Side-chain edits in a nanobody against a non-heme iron oxygenase ferredoxin subunit

The target is a non-heme iron oxygenase ferredoxin subunit from Alphaproteobacteria: MPWIKTIPTSELGEEGLASAQAGNVWVALYRVDEEYYATSVVCTHGQASLADGYLEGHNIECPLHQGTFDVRTGKPTGAPCTVPVRTFRVRVEDDVILVEVGQGEV

The starting nanobody, numbered sequentially rather than by an antibody scheme, is: QVQLQESGGGLVQAGGSLRLSCAASGYTGIPLAMGWYRQAPGKEREFVAAIFLAGFTIYADSVKGRFTISRDNAKNTVYLQMNSLKPEDTAVYYCAAQLDIYDDALYWGQGTQVTVSS

The two are predicted to dock like this:
Amino acid sequence: MPWIKTIPTSELGEEGLASAQAGNVWVALYRVDEEYYATSVVCTHGQASLADGYLEGHNIECPLHQGTFDVRTGKPTGAPCTVPVRTFRVRVEDDVILVEVGQGEV
Amino acid sequence: QVQLQESGGGLVQAGGSLRLSCAASGYTGIPLAMGWYRQAPGKEREFVAAIFLAGFTIYADSVKGRFTISRDNAKNTVYLQMNSLKPEDTAVYYCAAQLDIYDDALYWGQGTQVTVSS
Repeated sequence: MPWIKTIPTSELGEEGLASAQAGNVWVALYRVDEEYYATSVVCTHGQASLADGYLEGHNIECPLHQGTFDVRTGKPTGAPCTVPVRTFRVRVEDDVILVEVGQGEV
Repeated sequence: QVQLQESGGGLVQAGGSLRLSCAASGYTGIPLAMGWYRQAPGKEREFVAAIFLAGFTIYADSVKGRFTISRDNAKNTVYLQMNSLKPEDTAVYYCAAQLDIYDDALYWGQGTQVTVSS
């Protein structure tokens, strides 16, 4: 599985939240306690950007209808969200966030 | 099967503007996302911009502030307004679509040539 460079860790800002493009896949990136996570950028309920939401602990709140997901697993943690969001493996090299995607997604 | 048709490419002087269009047909819904990639000769295809059904947008850093993506859902059409064009923007521009949230596959158009002369 290829590792794709996205953005520097500094671009997540104080809120620890940003969107990025990893090959052909659009992701939301999260920083929690100096650990990094990635999900698909699109909320599975309202199709809003999770990168425009609110990150509290490991829960990302969708900005449209306030449903929540665990960024570690993609599992919904609060109504109205019921369908998991896709997650991606993440690592950091030289302060740049890398996301593991499928070969067809490069 | 969905088909994407680009238009609006051509030759323009540096500093000029072009507007690309891409119409989706053969799909009864509204695509979750539509966007643009580009490929210059001898280079890998790179992301340019995308717009999602809920209205949010993503831009590559190299085009932020110069390019604006928009969509007309009634026509299943995406537009790329390209301003302040540079020779480095010369490429074949490909329309891309993601149809729904359960399938990450992108569908691609045939491409339209944009050439920016110095």

All structures described here, and all gains, losses and ties in binding, are computed estimates rather than measurements.

The first variant carries F56Y/I58V, both in CDR2, and in silico it looks like a downgrade from the starting design. The edits add a hydroxyl to an aromatic ring and shorten a branched side chain. Neither design can be placed reliably on the target, so contacts cannot explain the decline. The starting design remains the current lead.

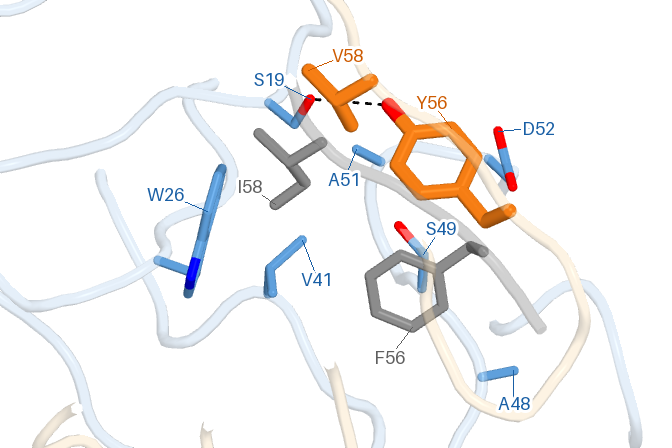
F56Y/I58V, with old side chains in gray, new ones in orange and target residues, including W26, V41 and S49, in blue. Throughout, dashed lines are the polar contacts of just the one model drawn; the text goes by what most predictions agree on, which may be fewer bonds.

Next to the current lead, the F56S/D104W variant is predicted to bind about equally well. It removes a ring from CDR2 and puts a larger one in place of a CDR3 acid. The binding geometry stays uncertain, and the tie could reflect two negligible effects or two that cancel. Neither edit is kept.

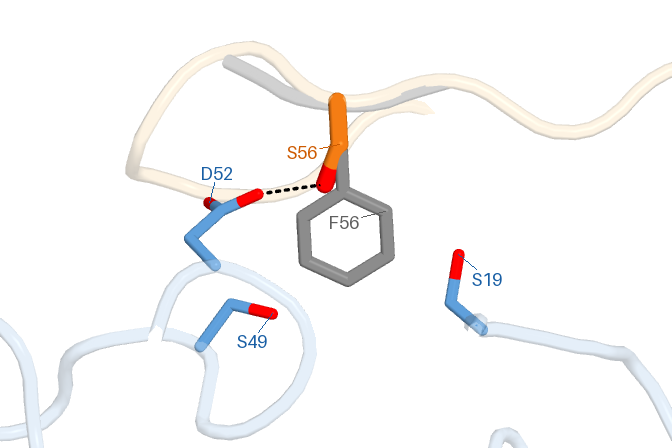
F56S near target S19, S49 and D52, with the old binder laid onto the new pose.

A50T/F56L is likely a wash. Within CDR2, alanine becomes a larger, polar threonine, while phenylalanine becomes a leucine that is still hydrophobic but lacks the flat ring. No dependable complex emerges to show what either touches, and the current lead stands.

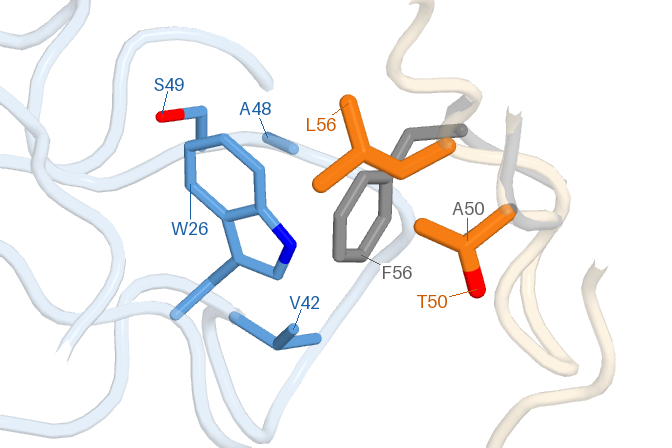
A50T/F56L near target W26, V42, A48 and S49, with the old binder laid onto the new pose.

The calculations indicate that L53R/F56Q disfavors complex formation. Two hydrophobic CDR2 residues give way to a charged side chain and an amide, both more costly to withdraw from water. That cost may matter, although there is no trustworthy pose against which to check the idea. The edits are dropped.

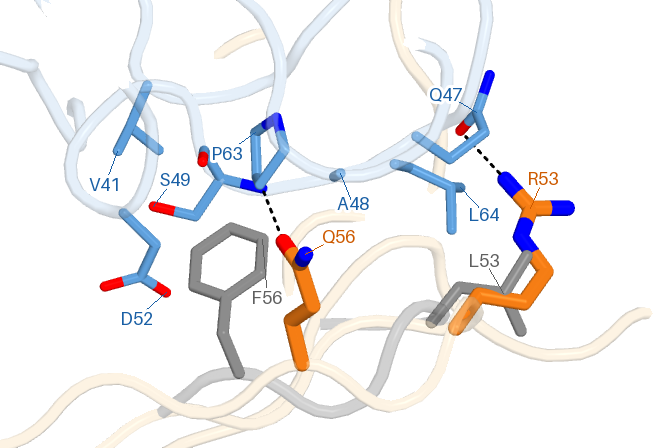
L53R/F56Q with target residues including V41, Q47, S49 and D52.

The model suggests that A50V/Y102F leaves affinity higher than before. The nanobody now adopts a well-defined pose, in which V50 of CDR2 rests against target W26. Valine's extra carbons plausibly reach the tryptophan ring better than alanine can. F102 in CDR3 makes no persistent target contact here, but the loss of its hydroxyl is not tested separately and may also contribute. This variant becomes the current lead.

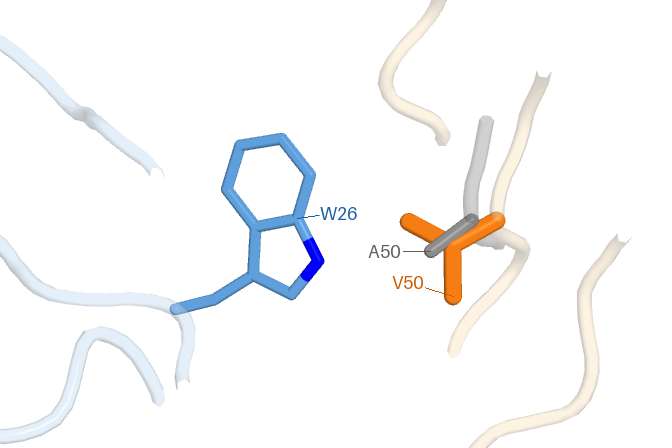
A50V beside target W26.

With I58V/L106Q, the nanobody is expected to bind more weakly than the current lead. Beforehand, I58 in CDR2 lies against target W26 and L106 in CDR3 against target N24; afterwards, the pose is uncertain again. Shortening one side chain and making the other polar may thin the packing in both loops. I58V has now appeared in two declines, though never alone, and the pair is discarded.

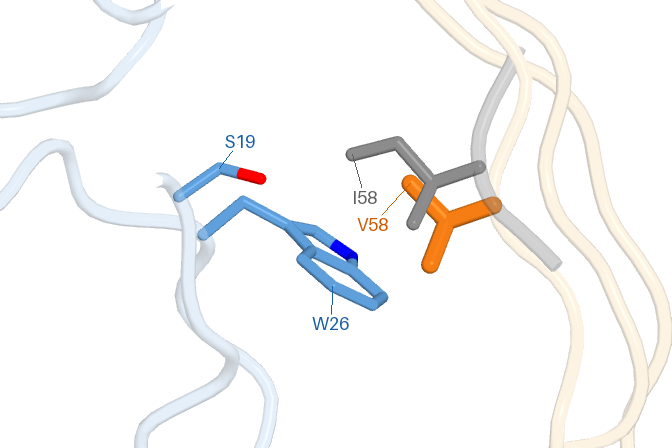
I58V beside target S19 and W26.

Checked in silico, L53I/I58L looks like an upgrade. Both CDR2 edits move a branch point without changing size. Where L53 only grazes target Q47, I53 sits against it, and L58 keeps the contact with target W26 while reaching S19 and A20 as well. Elsewhere, framework Y37 trades a hydrogen bond to target Q21 for one to the backbone of G23 and also meets W26. Binder A54 eases away from target Q47, and binder D104 comes close to the similarly charged target E105. A better fit of shapes seems to outweigh that repulsion, and both edits pass into the current lead.

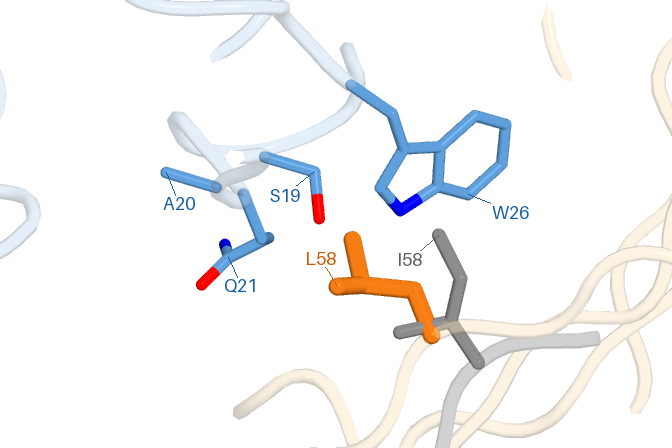
I58L among target S19, A20, Q21 and W26.

Relative to the current lead, A54D/F56E is predicted to bind far worse. In the lead's CDR2, A54 brushes target Q47 and A48, while F56 covers target V41, A48 and S49. The variant has no reliable placement. These target residues offer no positive charge to compensate two carboxylates, which probably makes the loop costly to bury. Neither edit is retained.

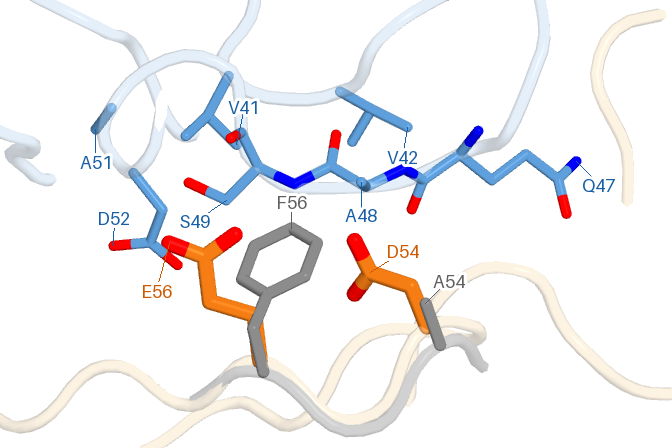
A54D/F56E near target V41, Q47, A48, S49 and D52, with the variant laid onto the earlier design's pose.

F56W/L58Q is likely a large setback. It enlarges the ring that lies on target V41, A48 and S49, and puts an amide where leucine meets target S19, A20 and W26. The complex is no longer well defined, so crowding at binder position 56 and lost hydrophobic contact at 58 are only candidate explanations. The current lead is unchanged.

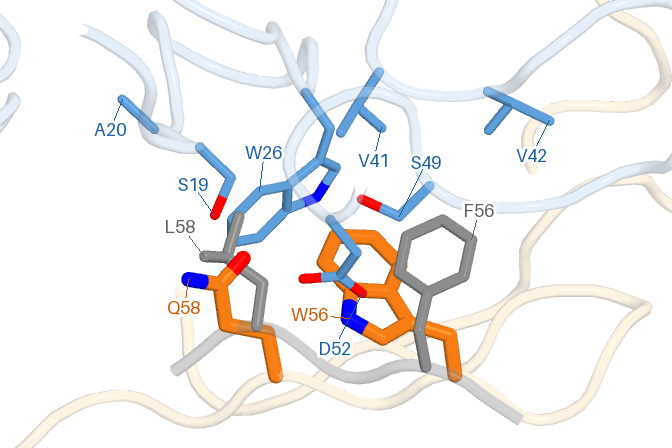
F56W/L58Q with target residues including S19, W26, V41 and S49.

By the calculations, L58F/D104F strongly favors complex formation. In CDR2, F58 retains target S19 and W26 and exchanges A20 for V41. In CDR3, the old D104 forms a salt bridge with target R86 but also lies near the negative E105. F104 gives up the bridge, removes the repulsion and nestles against target V25, S40, R86 and E105. Arginine and glutamate have nonpolar stems, which may explain how a ring suits this seemingly charged site.

The rest of the interface adjusts too. Binder L32 gains contact with target V42, and binder Y37 shifts its hydrogen bond from target G23 to N24. Binder L106 leaves target W26, and binder D61 is no longer near the like charge of target E11. The gain cannot be divided between the two edits, and both enter the current lead.

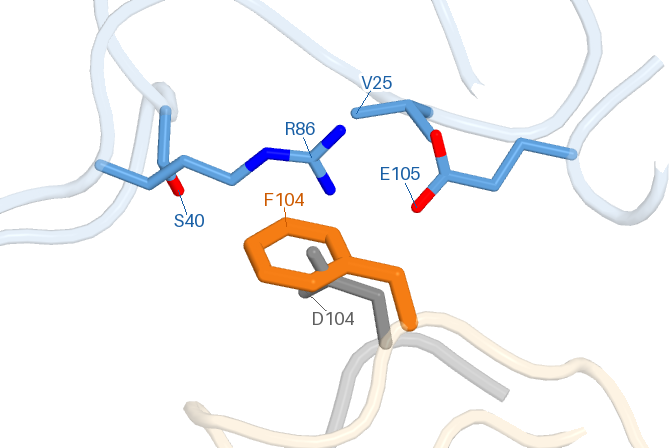
D104F among target V25, S40, R86 and E105.

Modelling suggests that A54F/F104P leaves affinity far lower than before. A bulky ring replaces the CDR2 alanine that just skims target G46, Q47 and A48, and proline replaces the CDR3 ring lying on target V25, S40, R86 and E105. No convincing pose remains. There may be too little room at position 54, while proline offers less surface and could distort its loop. The variant is set aside.

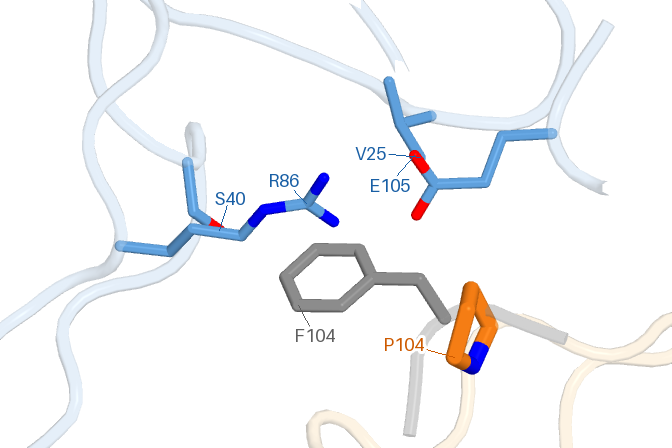
F104P with target V25, S40, R86 and E105.

The F58M/L106D variant is computed to bind much more weakly than the current lead. Flexible methionine replaces the ring against target S19, W26 and V41, and aspartate replaces the leucine against target N24. With the pose now uncertain, the new contacts are unknown, but losing a rigid packing surface and bringing a charge into the interface could each be costly. Both edits are rejected.

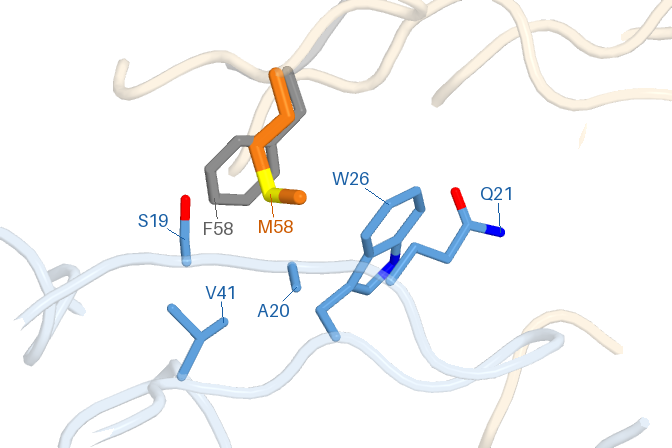
F58M near target S19, A20, Q21, W26 and V41.

In silico, F58S/F104K looks like a severe downgrade. Both recently acquired phenylalanines are lost, as is a dependable binding geometry. Serine is probably too small to span target W26 and V41. Lysine could in principle pair with target E105, but it would also approach the positive R86, so either sign of charge faces an unfavorable neighbor here. The current lead keeps its rings.

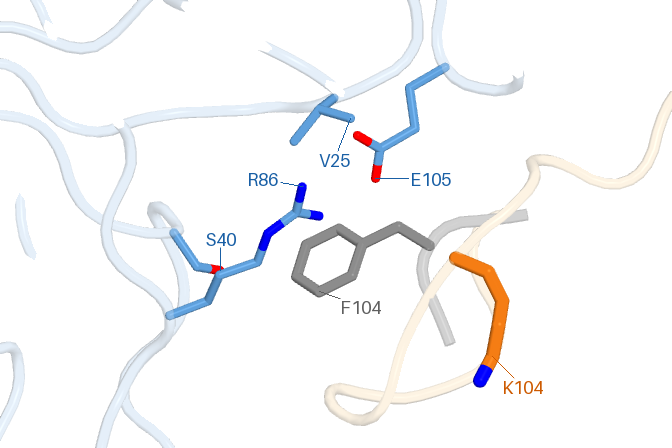
F104K with target V25, S40, R86 and E105.

Set beside the current lead, I53N/A54N is predicted to bind far worse. Binder I53 normally leans on target Q47, with A54 in glancing contact with target G46, Q47 and A48. Asparagines might seem natural partners for a glutamine, yet the variant cannot be positioned with confidence. Any new hydrogen bonds presumably fail to repay the removal of water from the amides, and the edits are not kept.

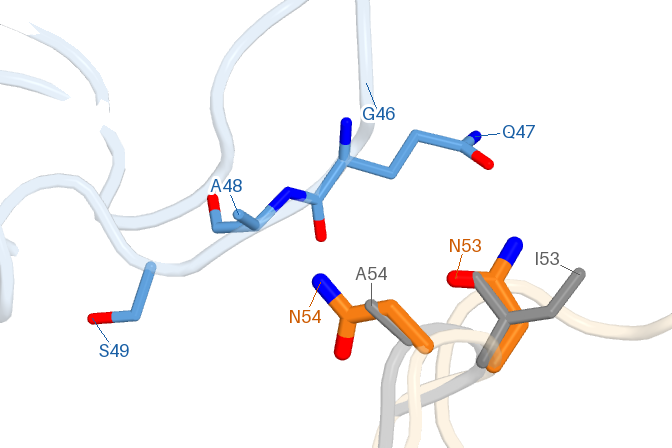
I53N/A54N near target G46, Q47, A48 and S49, with the variant laid onto the earlier design's pose.

F56W/F58Y is likely a major setback. Both CDR2 rings still reach the target: W56 keeps A48 and S49 and adds V42 and Q47, while Y58 keeps S19 and W26 and forms a hydrogen bond to S49. However, neither now packs against target V41, and binder Y37 loses its hydrogen bond to target N24. The new contacts appear to be poor compensation for these losses, and the current lead stands.

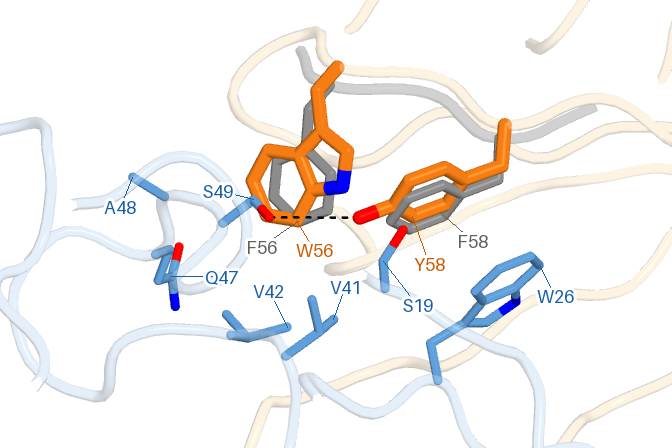
F56W/F58Y with target residues including S19, W26, V41, Q47 and S49.

The calculations indicate that F102M/F104Q strongly disfavors the complex. In the current lead, F102 has come to rest on target V83, whereas M102 finds no lasting partner. Q104 only brushes target R86 and E105, without the ring's contacts to V25 and S40, and binder L32 loses target V42. Flexible side chains seem unable to hold CDR3 against the surface as the rings do, so neither edit goes forward.

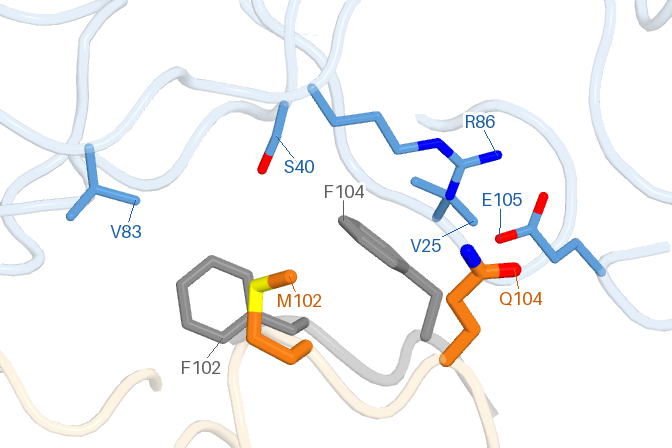
F102M/F104Q with target V25, S40, V83, R86 and E105.

According to the model, F102V/L106F leaves affinity much lower than before. The shorter V102 no longer holds target V83, and F106 merely meets the same target N24 as leucine. The unedited binder F104 also loses target S40, which hints that the disturbance spreads along CDR3. The current lead is retained.

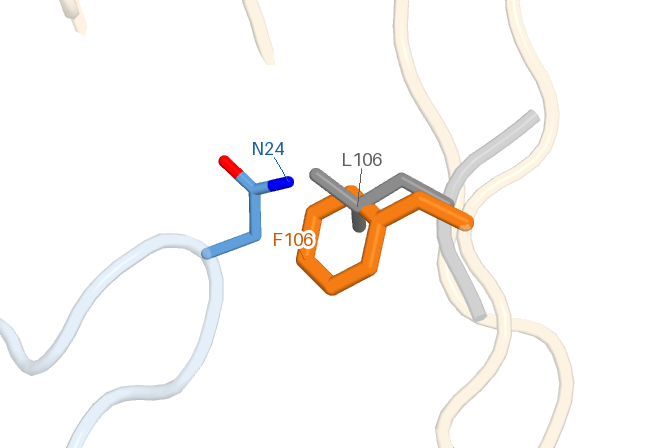
L106F beside target N24.

Carrying F58W/F102L, the nanobody is expected to bind far more weakly than the current lead. W58 keeps target S19 and W26 but takes A20 in place of V41, while L102 still reaches target V83. Binder Y37 gains packing against target N24, but binder L32 loses target V42 and binder F104 loses target E105. Although both new residues are hydrophobic, their shapes may shift the nanobody enough to loosen other contacts. The edits are dropped.

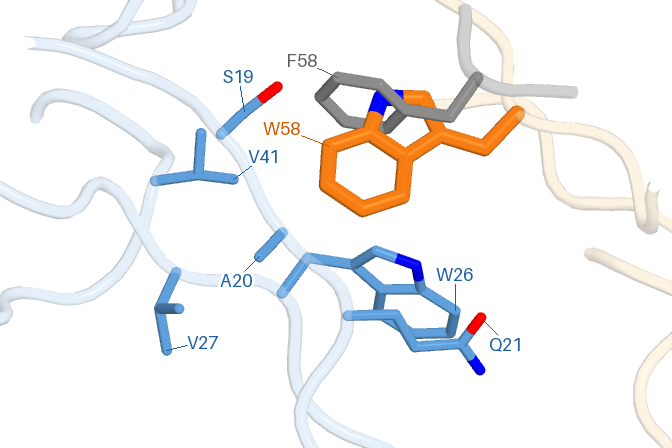
F58W among target residues including S19, A20, W26 and V41.

The best design overall carries A50V/L53I/I58F/Y102F/D104F. It has a confidently modelled interface and is predicted to bind far better than the starting nanobody.

Its sequence is: QVQLQESGGGLVQAGGSLRLSCAASGYTGIPLAMGWYRQAPGKEREFVAVIFIAGFTFYADSVKGRFTISRDNAKNTVYLQMNSLKPEDTAVYYCAAQLDIFDFALYWGQGTQVTVSS

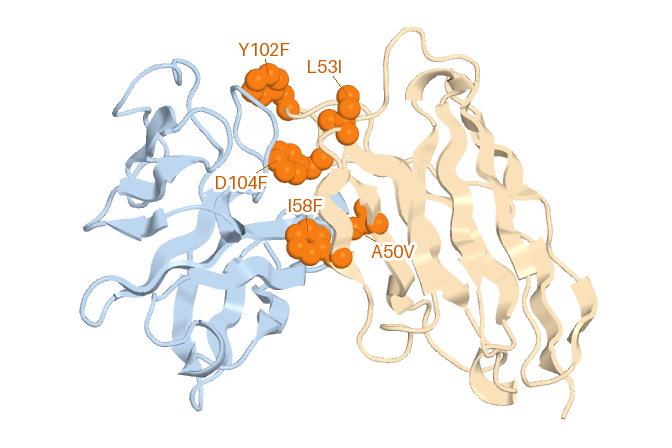
The whole final complex, with the target in pale blue, the binder in pale orange and side chains that differ from the start as orange spheres.

The predictions favor a largely hydrophobic binding face fitted around target W26, V41 and V42. Binder F47, V50, F52 and F58 gather around W26, the rings of F56 and F58 share V41, and L32, F52 and I101 meet V42. The favored CDR2 has valine at 50, isoleucine at 53 against target Q47, a small alanine at 54 and phenylalanines at 56 and 58. In CDR3, the predictions prefer phenylalanine at 102 against target V83, phenylalanine at 104 across target V25, S40, R86 and E105, and leucine at 106 against target N24, which also takes a hydrogen bond from framework Y37. Binder L32, Y37, F47, F52 and I101 are never edited, so their roles rest on the modelled structure alone.

Once this interface is established, the predictions argue against charged or amide side chains at its packing positions, proline at 104, and smaller or more flexible substitutes for its phenylalanines. Extra bulk is no remedy, since variants with tryptophan at 56 or 58, tyrosine at 58, or phenylalanine at 54 or 106 all fare much worse. Because every variant changes two residues, these preferences are inferred from pairs. Taken together, they favor nonpolar side chains of closely matched size and shape, even where an alternative offers a salt bridge or a new hydrogen bond.